# Reading a Nanobody Interface on a HEAT Repeat Protein

An arginine on one of the target's helices makes a good first landmark. It carries a positive charge on a long, partly greasy stem, so a binder can meet it with an acid, a hydrogen-bonding group or a nonpolar side chain. The target is a HEAT repeat domain-containing protein from Gammaproteobacteria, and the binder is a nanobody, a single antibody domain that binds mainly through three loops, CDR1, CDR2 and CDR3.

Target sequence: MSNCCSDPTEIPKLDPRELVREQTRHGDLQRELFTGDPEKLMLHELREASTYLRELAALRAHYDSVRLAAIALLDQPSASVVQRIIDKEPETEIGKAAATQLQKIQ

Starting nanobody sequence: DVQLVESGGGLVQAGGSLGLSCAASGTIYKINSMGWYRQAPGKQREMVATSNSGGRTSYADSAKGRFTISRDNAKNTVYLQMNSLKPEDTAVYYCNYYALSSNYQILDYWGQGTQVTVSS

Folding the sequences together gives this model.
Amino acid sequence: MSNCCSDPTEIPKLDPRELVREQTRHGDLQRELFTGDPEKLMLHELREASTYLRELAALRAHYDSVRLAAIALLDQPSASVVQRIIDKEPETEIGKAAATQLQKIQ
Amino acid sequence: DVQLVESGGGLVQAGGSLGLSCAASGTIYKINSMGWYRQAPGKQREMVATSNSGGRTSYADSAKGRFTISRDNAKNTVYLQMNSLKPEDTAVYYCNYYALSSNYQILDYWGQGTQVTVSS
Repeated sequence: MSNCCSDPTEIPKLDPRELVREQTRHGDLQRELFTGDPEKLMLHELREASTYLRELAALRAHYDSVRLAAIALLDQPSASVVQRIIDKEPETEIGKAAATQLQKIQ
Repeated sequence: DVQLVESGGGLVQAGGSLGLSCAASGTIYKINSMGWYRQAPGKQREMVATSNSGGRTSYADSAKGRFTISRDNAKNTVYLQMNSLKPEDTAVYYCNYYALSSNYQILDYWGQGTQVTVSS
């Protein structure tokens, strides 16, 4: 019997040491990605962020506009994260954006 | 789909001030960020200052305390006030319009650049 996870609400938990390290490097950006007002989203800061932080934003940001921006900036090393988003919520705006992004990075 | 018109720039003595502006026209996206980058001869282009449509700003360390970015959302125009200019600020300054399109793609538009020269 397959234990393959297809629950679209499943979200990976961060290792506490990784979270502290990312907060130290990107404190203000990390705060905006999880709880920030979409009108205050800094696309330039997202472009400059680490791949790990962009993946975190794509998976867990509070606002869909932040998730969409992060997804649009994911590249080849993040293909498995993009696929995971597609698998979790294929019929949503987020899932459709992830599908489009996967085609661009392949 | 987005056109950027830069103005300002020129020659100024060290310690002086200069203002740049950049107006965006055409298709304007709700989620966008405008900003200024610069490139000196033989160096990589670097971020100077950015401002999003919601008023959040960011500055390179080299610009903090001397440069101020501001934005007029009604005109889709961003301004860079540069004070206490130094010869090392000499560069071509580029306006950047960075946006998320309605079909979830990053859009990255650049101005033609304006020369800023700071004499000692």

Numbering runs sequentially along each chain, so the nanobody numbers follow no antibody scheme. The structures are predicted, and every verdict on binding comes from a computation on the predicted interface, not from an experiment.

The landmark is the target's Arg47. In the starting design it meets the nanobody's Tyr37, from the framework, and Asn96, Tyr98 and Asp108, from CDR3. Nearby on the target, His44 lies against several nanobody loops. To one side are acids, Glu32, Glu39 and Glu45, which face CDR1 and CDR2. To the other is a nonpolar patch, Leu68, Ala69, Ala72 and Leu73, which faces CDR3, with Glu93 close by.

Each step below changes one or two nanobody residues in the best design so far, called the parent. The first parent is the starting design.

## Step 1: arginine 56 to tyrosine, leucine 100 to phenylalanine

Arg56, in CDR2, forms salt bridges with the target's Glu32 and Glu45 and lies against Met42. Leu100, in CDR3, rests on the target's Ala69. Both become aromatic here.

The pair is predicted to be damaging, and the parent stays. Neither new side chain can be placed reliably in the model. Tyrosine cannot replace arginine's charge, and phenylalanine is bulkier than leucine, but the result cannot be divided between them.

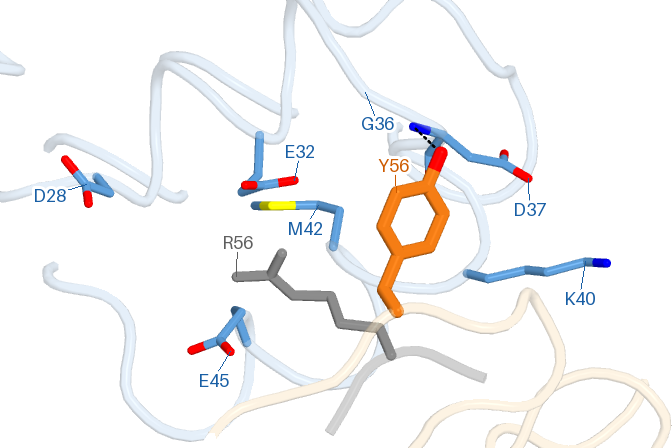
Arginine 56 to tyrosine, with the old side chain in gray, the new one in orange and target residues, including Glu32, Met42 and Glu45, in blue. Each close-up shows one of several predicted models, with close polar atoms joined by dashes; only those that persist from model to model count as bonds in the text.

## Step 2: asparagine 96 to tyrosine, aspartate 108 to tyrosine

Both residues belong to CDR3 and both serve Arg47. Asn96 hydrogen bonds to the target's His44 and Arg47, while Asp108 forms a salt bridge with Arg47.

Computed binding goes down, so neither substitution is kept. The new tyrosines have no dependable position. One likely factor is the lost negative charge opposite Arg47, though the larger residue at 96 may matter as well.

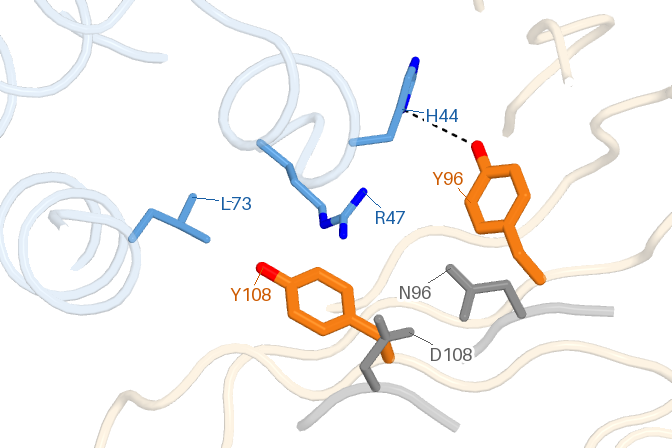
Asparagine 96 to tyrosine and aspartate 108 to tyrosine, shown with the target's His44, Arg47 and Leu73.

## Step 3: leucine 100 to methionine, isoleucine 106 to lysine

This step is set on the nonpolar patch. Leu100 touches the target's Ala69, and Ile106, also in CDR3, covers Ala72 and Leu73.

Together the substitutions are computed to be unfavorable, and the parent is unchanged. The model settles on no clear placement for either one. A charged lysine facing alanine and leucine is a plausible cause, but methionine's share is unknown.

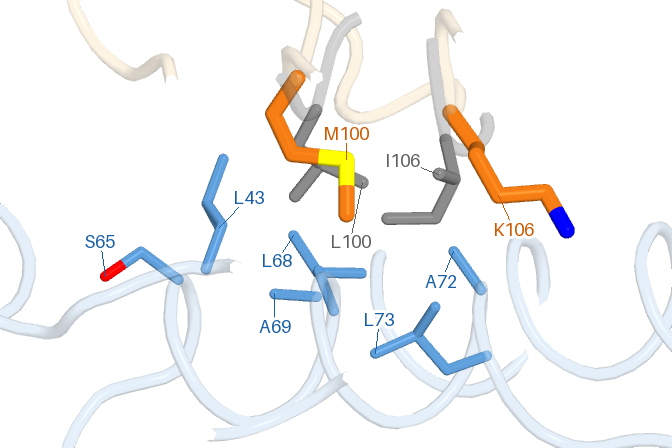
Leucine 100 to methionine and isoleucine 106 to lysine, shown with target residues including Leu68, Ala69, Ala72 and Leu73.

## Step 4: tyrosine 98 to phenylalanine, aspartate 108 to tryptophan

Tyr98 lies across the target's Leu43, His44 and Arg47. Asp108 again supplies the salt bridge to Arg47. The first substitution removes only a hydroxyl group, whereas the second trades an acid for a large aromatic ring.

Predicted affinity falls, and the parent stands. Neither new residue is positioned with any certainty. Losing the acid beside Arg47 may well contribute, but phenylalanine is not tested alone.

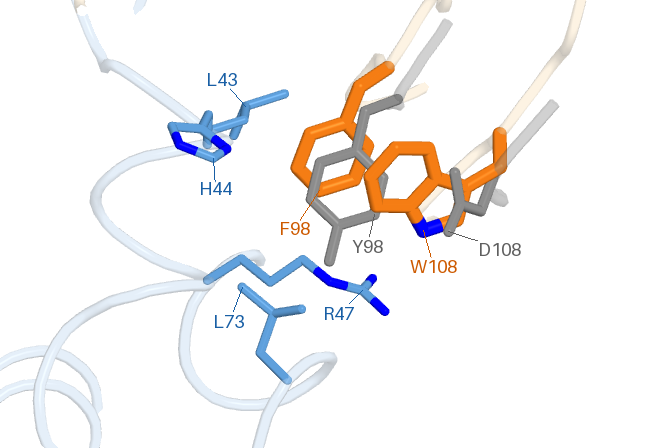
Tyrosine 98 to phenylalanine and aspartate 108 to tryptophan, shown with the target's Leu43, His44, Arg47 and Leu73.

## Step 5: tyrosine 98 to glutamate

Now position 98 changes by itself. Tyrosine's contacts with the target's Leu43, His44 and Arg47 give way to whatever a shorter, negatively charged side chain can make.

The substitution is predicted to be damaging, so tyrosine remains. Glutamate has no reliable pose, even with Arg47 close at hand. A probable reason is that a charged group sits poorly against Leu43, and that the nearby arginine does not make up for it.

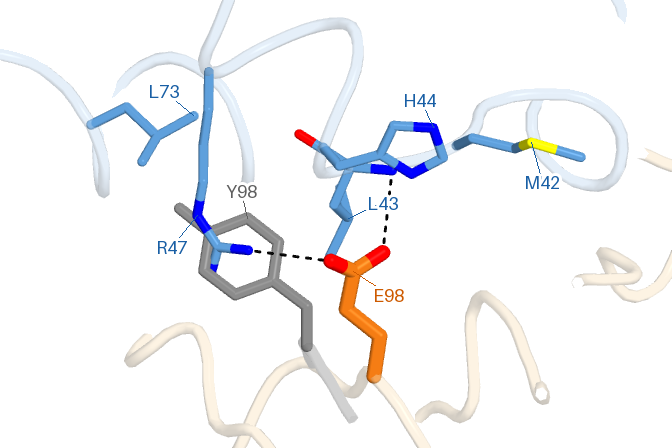
Tyrosine 98 to glutamate, shown with the target's Met42, Leu43, His44, Arg47 and Leu73.

## Step 6: asparagine 52 to arginine, tyrosine 98 to glutamate

The same glutamate returns with a partner in CDR2. Asn52's side chain hydrogen bonds to the backbone of the target's Lys40 and Leu41 and touches Lys40 and Met42. Tyr98 has the contacts already described.

Once more computed binding goes down, and neither substitution is carried forward. The new contacts cannot be read from the model. Arginine 52 would bring positive charge toward Lys40, a likely handicap, but glutamate 98 is already unfavorable alone.

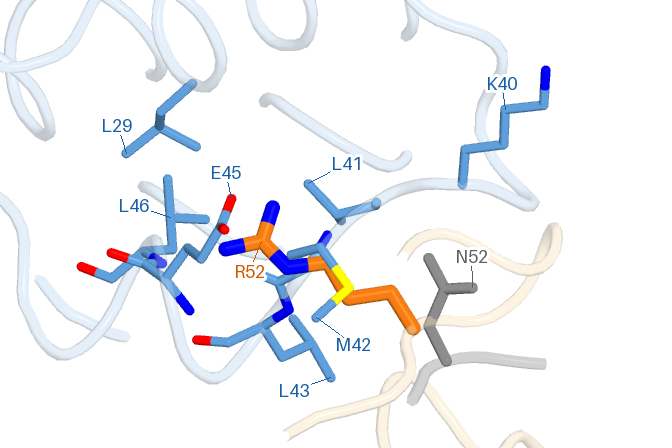
Asparagine 52 to arginine, with the variant laid onto the earlier design's pose, near target residues including Lys40, Leu41, Met42 and Glu45.

## Step 7: leucine 100 to isoleucine

Leu100 and its contact with the target's Ala69 are tested alone. Isoleucine has the same atoms as leucine, branched at a different point.

Even this small change is computed to be unfavorable, and leucine stays. The isoleucine cannot be placed with assurance. Since size and greasiness hardly change, side-chain shape is the likeliest explanation.

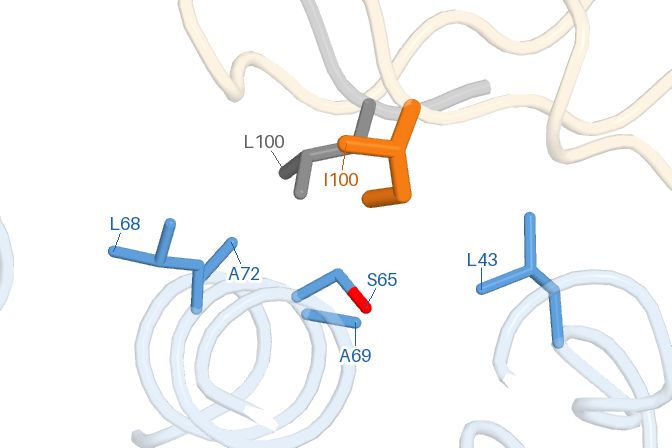
Leucine 100 to isoleucine, shown with the target's Leu43, Ser65, Leu68, Ala69 and Ala72.

## Step 8: arginine 56 to aspartate

Here the charge at position 56 is reversed. The parent's Arg56 pairs with the target's Glu32 and Glu45 and touches Met42, so aspartate brings an acid toward other acids.

The substitution is predicted to be tolerated: computed binding is about level, and the parent is kept. Aspartate still touches Met42 but loses both salt bridges. The nanobody's Lys30 also loses its salt bridge with the target's Glu39, while Ser53 gains contact with Glu39 and a hydrogen bond to its backbone. That gain may offset part of the loss.

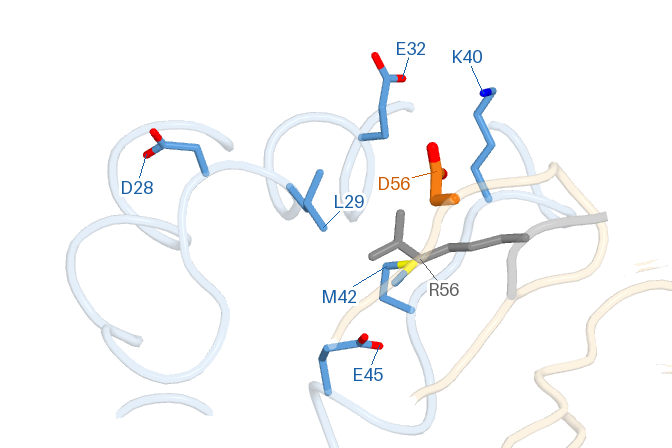
Arginine 56 to aspartate, shown with target residues including Glu32, Lys40, Met42 and Glu45.

## Step 9: serine 53 to threonine, tyrosine 98 to tryptophan

Ser53, in CDR2, only grazes the target's Glu39 in the parent. Tyr98 again covers Leu43, His44 and Arg47, and tryptophan would put a larger aromatic ring there.

Predicted affinity falls, and both original residues remain. Neither replacement has a trustworthy position. Tryptophan's extra bulk is a possible reason, but the threonine cannot be ruled out.

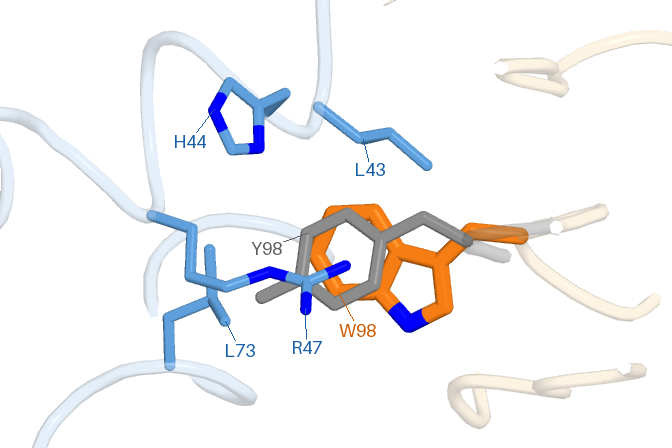
Tyrosine 98 to tryptophan, shown with the target's Leu43, His44, Arg47 and Leu73.

## Step 10: arginine 56 to tyrosine, tyrosine 98 to arginine

Arg56 gives up its salt bridges with the target's Glu32 and Glu45, while Tyr98 gives up its aromatic contact with Leu43, His44 and Arg47.

The combination is predicted to be damaging, and the parent holds. No clear pose emerges for either side chain. An arginine at 98 would put like charge beside the target's Arg47, which probably hurts, though the pair cannot be separated.

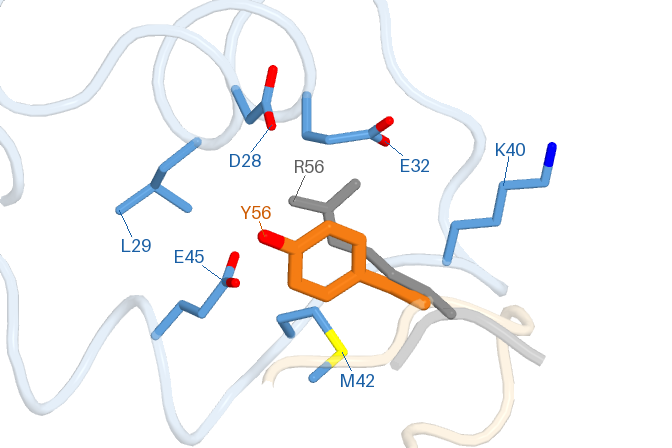
Arginine 56 to tyrosine, with the variant laid onto the earlier design's pose, near target residues including Glu32, Lys40, Met42 and Glu45.

## Step 11: tyrosine 98 to isoleucine

The aromatic ring over the target's Leu43, His44 and Arg47 is replaced by a compact, branched, nonpolar side chain.

This substitution is predicted to be strongly advantageous, and isoleucine 98 joins the parent. It touches the same three target residues as tyrosine did, and the nanobody's Tyr37 gains contact with the target's Glu48. The contact list alone does not account for so large a gain. A smaller nonpolar group may simply suit Leu43 and the greasy stem of Arg47 better.

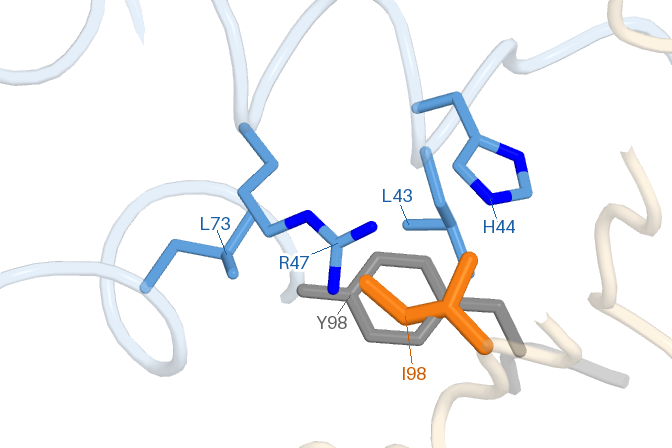
Tyrosine 98 to isoleucine, shown with the target's Leu43, His44, Arg47 and Leu73.

## Step 12: arginine 56 to tryptophan

In the new parent, Arg56 touches the target's Glu32 and Met42 and keeps a salt bridge with Glu32. Tryptophan removes that charge and adds a broad ring.

Computed binding barely moves, so the parent keeps arginine. Tryptophan lies against the target's Lys40 instead. Elsewhere, Asn52 gains a hydrogen bond to the backbone of Glu39, Leu100 reaches Leu68, and Ser33 exchanges its hydrogen bond with His44 for one to the backbone of Leu43. These shifts may balance the lost charge pair.

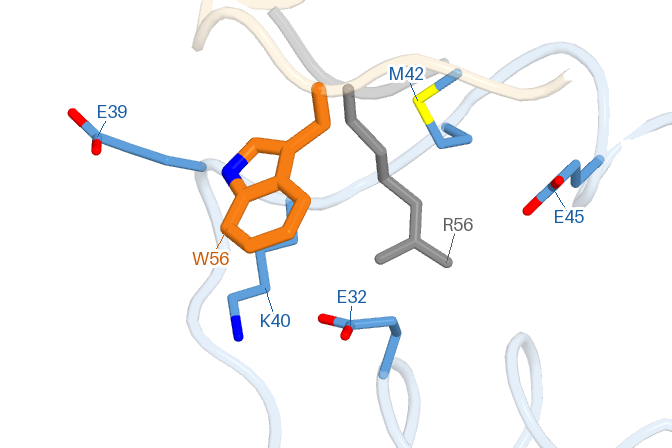
Arginine 56 to tryptophan, shown with the target's Glu32, Glu39, Lys40, Met42 and Glu45.

## Step 13: asparagine 52 to tyrosine

Asn52 still hydrogen bonds through its side chain to the backbone of the target's Lys40 and Leu41, and it touches Lys40.

Replacing it is computed to be unfavorable, and asparagine stays. Tyrosine does find partners: it touches the target's Met42 and His44 and hydrogen bonds to Glu45. The likely cost is the pair of backbone hydrogen bonds that the small, polar asparagine supplied.

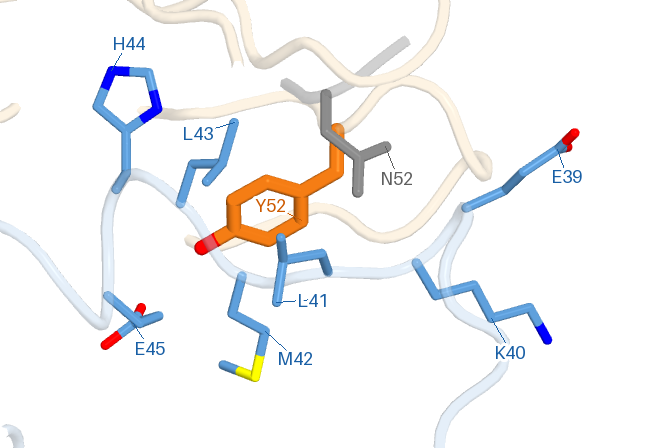
Asparagine 52 to tyrosine, shown with target residues including Lys40, Leu41, Met42, His44 and Glu45.

## Step 14: tyrosine 104 to aspartate

Tyr104, in CDR3, lies against the target's Leu68 and Glu93 in the parent. Aspartate is smaller and negatively charged.

The substitution is predicted to be severely damaging, and tyrosine is retained. Aspartate has no dependable pose. An acid facing Glu93 should be repelled, and it offers Leu68 little nonpolar surface.

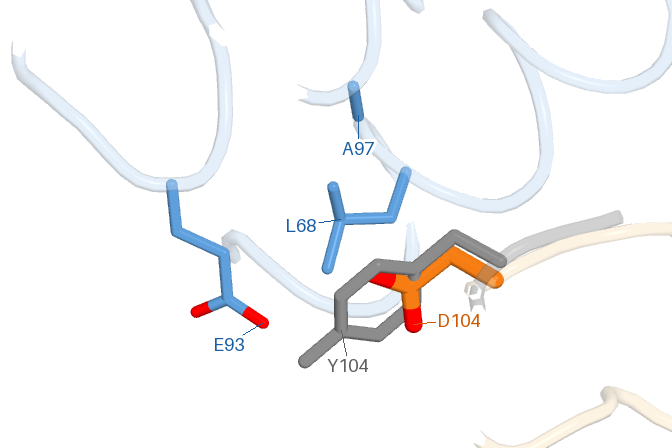
Tyrosine 104 to aspartate, shown with the target's Leu68, Glu93 and Ala97.

## Step 15: glutamine 105 to aspartate

The next CDR3 residue, Gln105, touches the target's Lys104. Aspartate offers that lysine an opposite charge.

Computed binding nevertheless goes down, and glutamine remains. The model does show the new salt bridge with Lys104, so the contacts do not explain the loss. A salt bridge in a model is no guarantee of a better prediction.

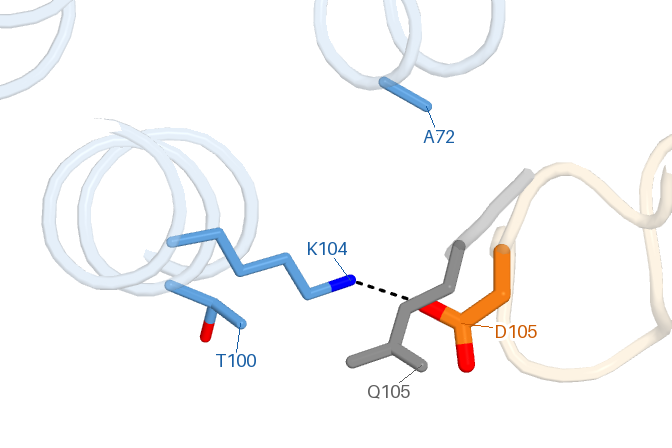
Glutamine 105 to aspartate, shown with the target's Ala72, Thr100 and Lys104.

## Step 16: isoleucine 31 to leucine, tyrosine 104 to histidine

Ile31, in CDR1, touches the target's Leu43. Tyr104 lies against Leu68 and Glu93. One substitution keeps a greasy side chain, and the other brings in a smaller, polar ring.

The pair is predicted to be advantageous, and both residues enter the parent. Leucine 31 touches the target's Leu41 as well as Leu43. Histidine 104 keeps Leu68 and Glu93, adds Ala97 and hydrogen bonds to Glu93. Leu100 also reaches Leu68, while Ser58 loses some contact with Glu45. The added contacts fit the gain, but how it divides between the two is unknown.

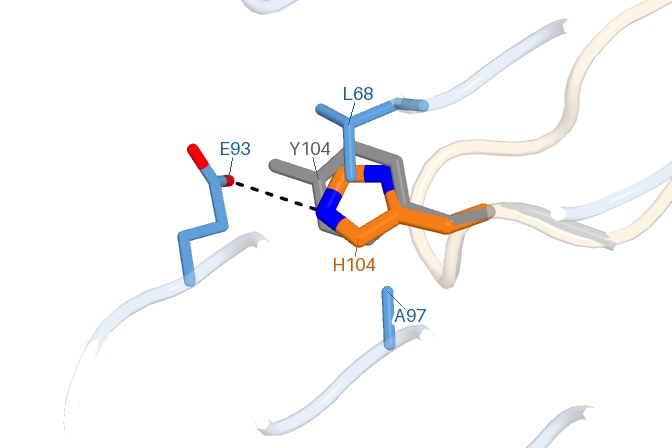
Tyrosine 104 to histidine, shown with the target's Leu68, Glu93 and Ala97.

## Step 17: serine 33 to threonine, serine 58 to threonine

Ser33, in CDR1, makes only passing contact with the target's Met42, Leu43 and His44. Ser58, in CDR2, hydrogen bonds to Glu45. Each threonine keeps the hydroxyl and adds a methyl group.

Predicted affinity rises, and both threonines are carried forward. Threonine 33 now touches His44 and hydrogen bonds to the backbone of Leu43. Threonine 58 hydrogen bonds to His44 instead of Glu45. Lys30 loses its salt bridge with Glu39, evidently a bearable cost. The firmer contact at 33 may help, but the two substitutions are not separated.

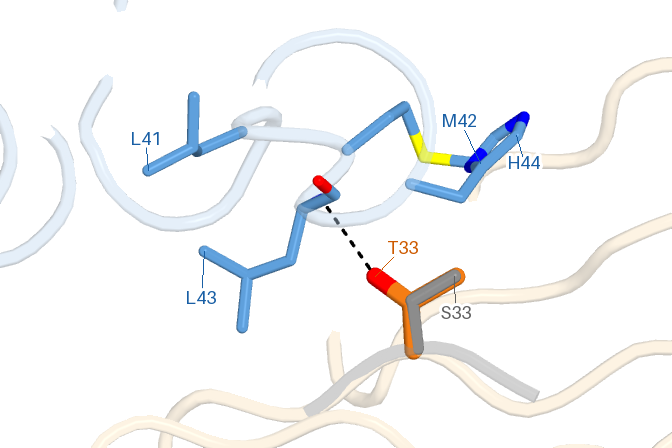
Serine 33 to threonine, shown with the target's Leu41, Met42, Leu43 and His44.

## Step 18: serine 51 to isoleucine

Ser51, in CDR2, has no lasting contact with the target. Isoleucine is larger and nonpolar.

The substitution is computed to be neutral, so the parent keeps serine. Isoleucine merely brushes the target's Met42, which fits the absence of any clear effect.

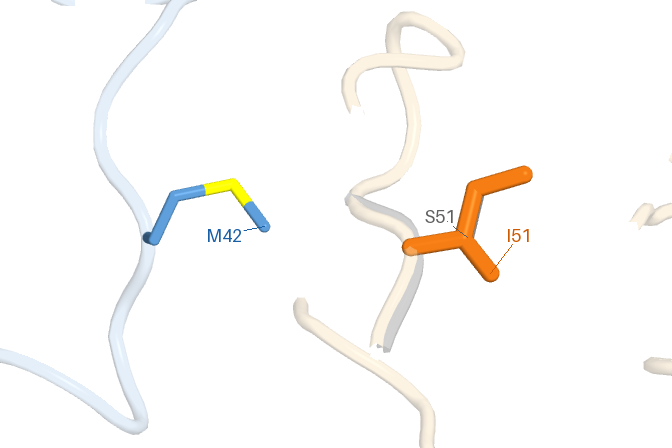
Serine 51 to isoleucine, shown with the target's Met42.

## The best design

The best design is the parent that emerges from step 17. It differs from the start by leucine 31, threonine 33, threonine 58, isoleucine 98 and histidine 104, and its predicted binding is far better than the starting design's.

Final nanobody sequence: DVQLVESGGGLVQAGGSLGLSCAASGTIYKLNTMGWYRQAPGKQREMVATSNSGGRTTYADSAKGRFTISRDNAKNTVYLQMNSLKPEDTAVYYCNYIALSSNHQILDYWGQGTQVTVSS

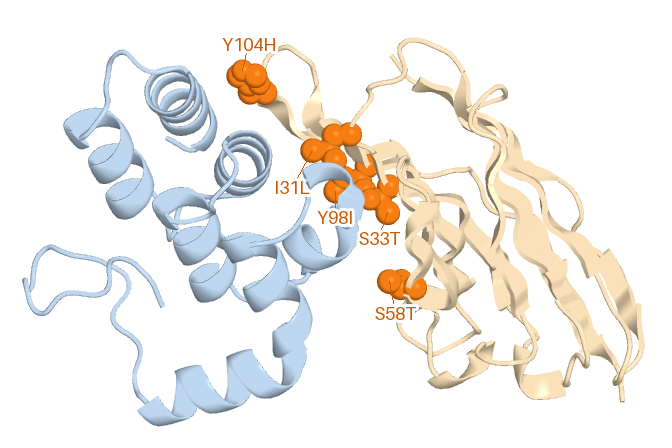
The whole final complex, with the target in pale blue, the nanobody in pale orange and the side chains that differ from the start as orange spheres.

## What this target wants from a binder

Around the target's Arg47 and Leu43, the predictions favor a compact nonpolar residue at nanobody position 98. Isoleucine is the clear success there. Glutamate is unfavorable alone, and phenylalanine, tryptophan and arginine appear only in losing pairs. Asp108 keeps its salt bridge with Arg47 in the final model, and both pairs that remove it score worse, so an acid there is the safer choice. Asn96, which also bonds to Arg47, is worth keeping on similar but thinner evidence.

On the nonpolar patch, leucine suits position 100: isoleucine fails alone, and methionine and phenylalanine fail in company. Ile106 covers Ala72 and Leu73, and a lysine there is best avoided, though it was tried only alongside another change. Next to Glu93, position 104 wants a ring that can also hydrogen bond. Histidine belongs to a winning pair, while an acid is strongly disfavored.

On the CDR2 side, a small polar asparagine at 52 appears valuable for reaching the target's backbone. Position 56 is more forgiving, since aspartate and tryptophan each leave the prediction about level. In CDR1, leucine at 31 and threonine at 33 fit the favored pattern of nonpolar contact and hydrogen bonding, as does threonine at 58 in CDR2, though each arrived with a partner.

The broader lesson is to match the character of each patch and to be wary of counting contacts. Glutamine 105 to aspartate gains a salt bridge and is still predicted to be worse, while tyrosine 98 to isoleucine touches the same target residues and is predicted to be far better.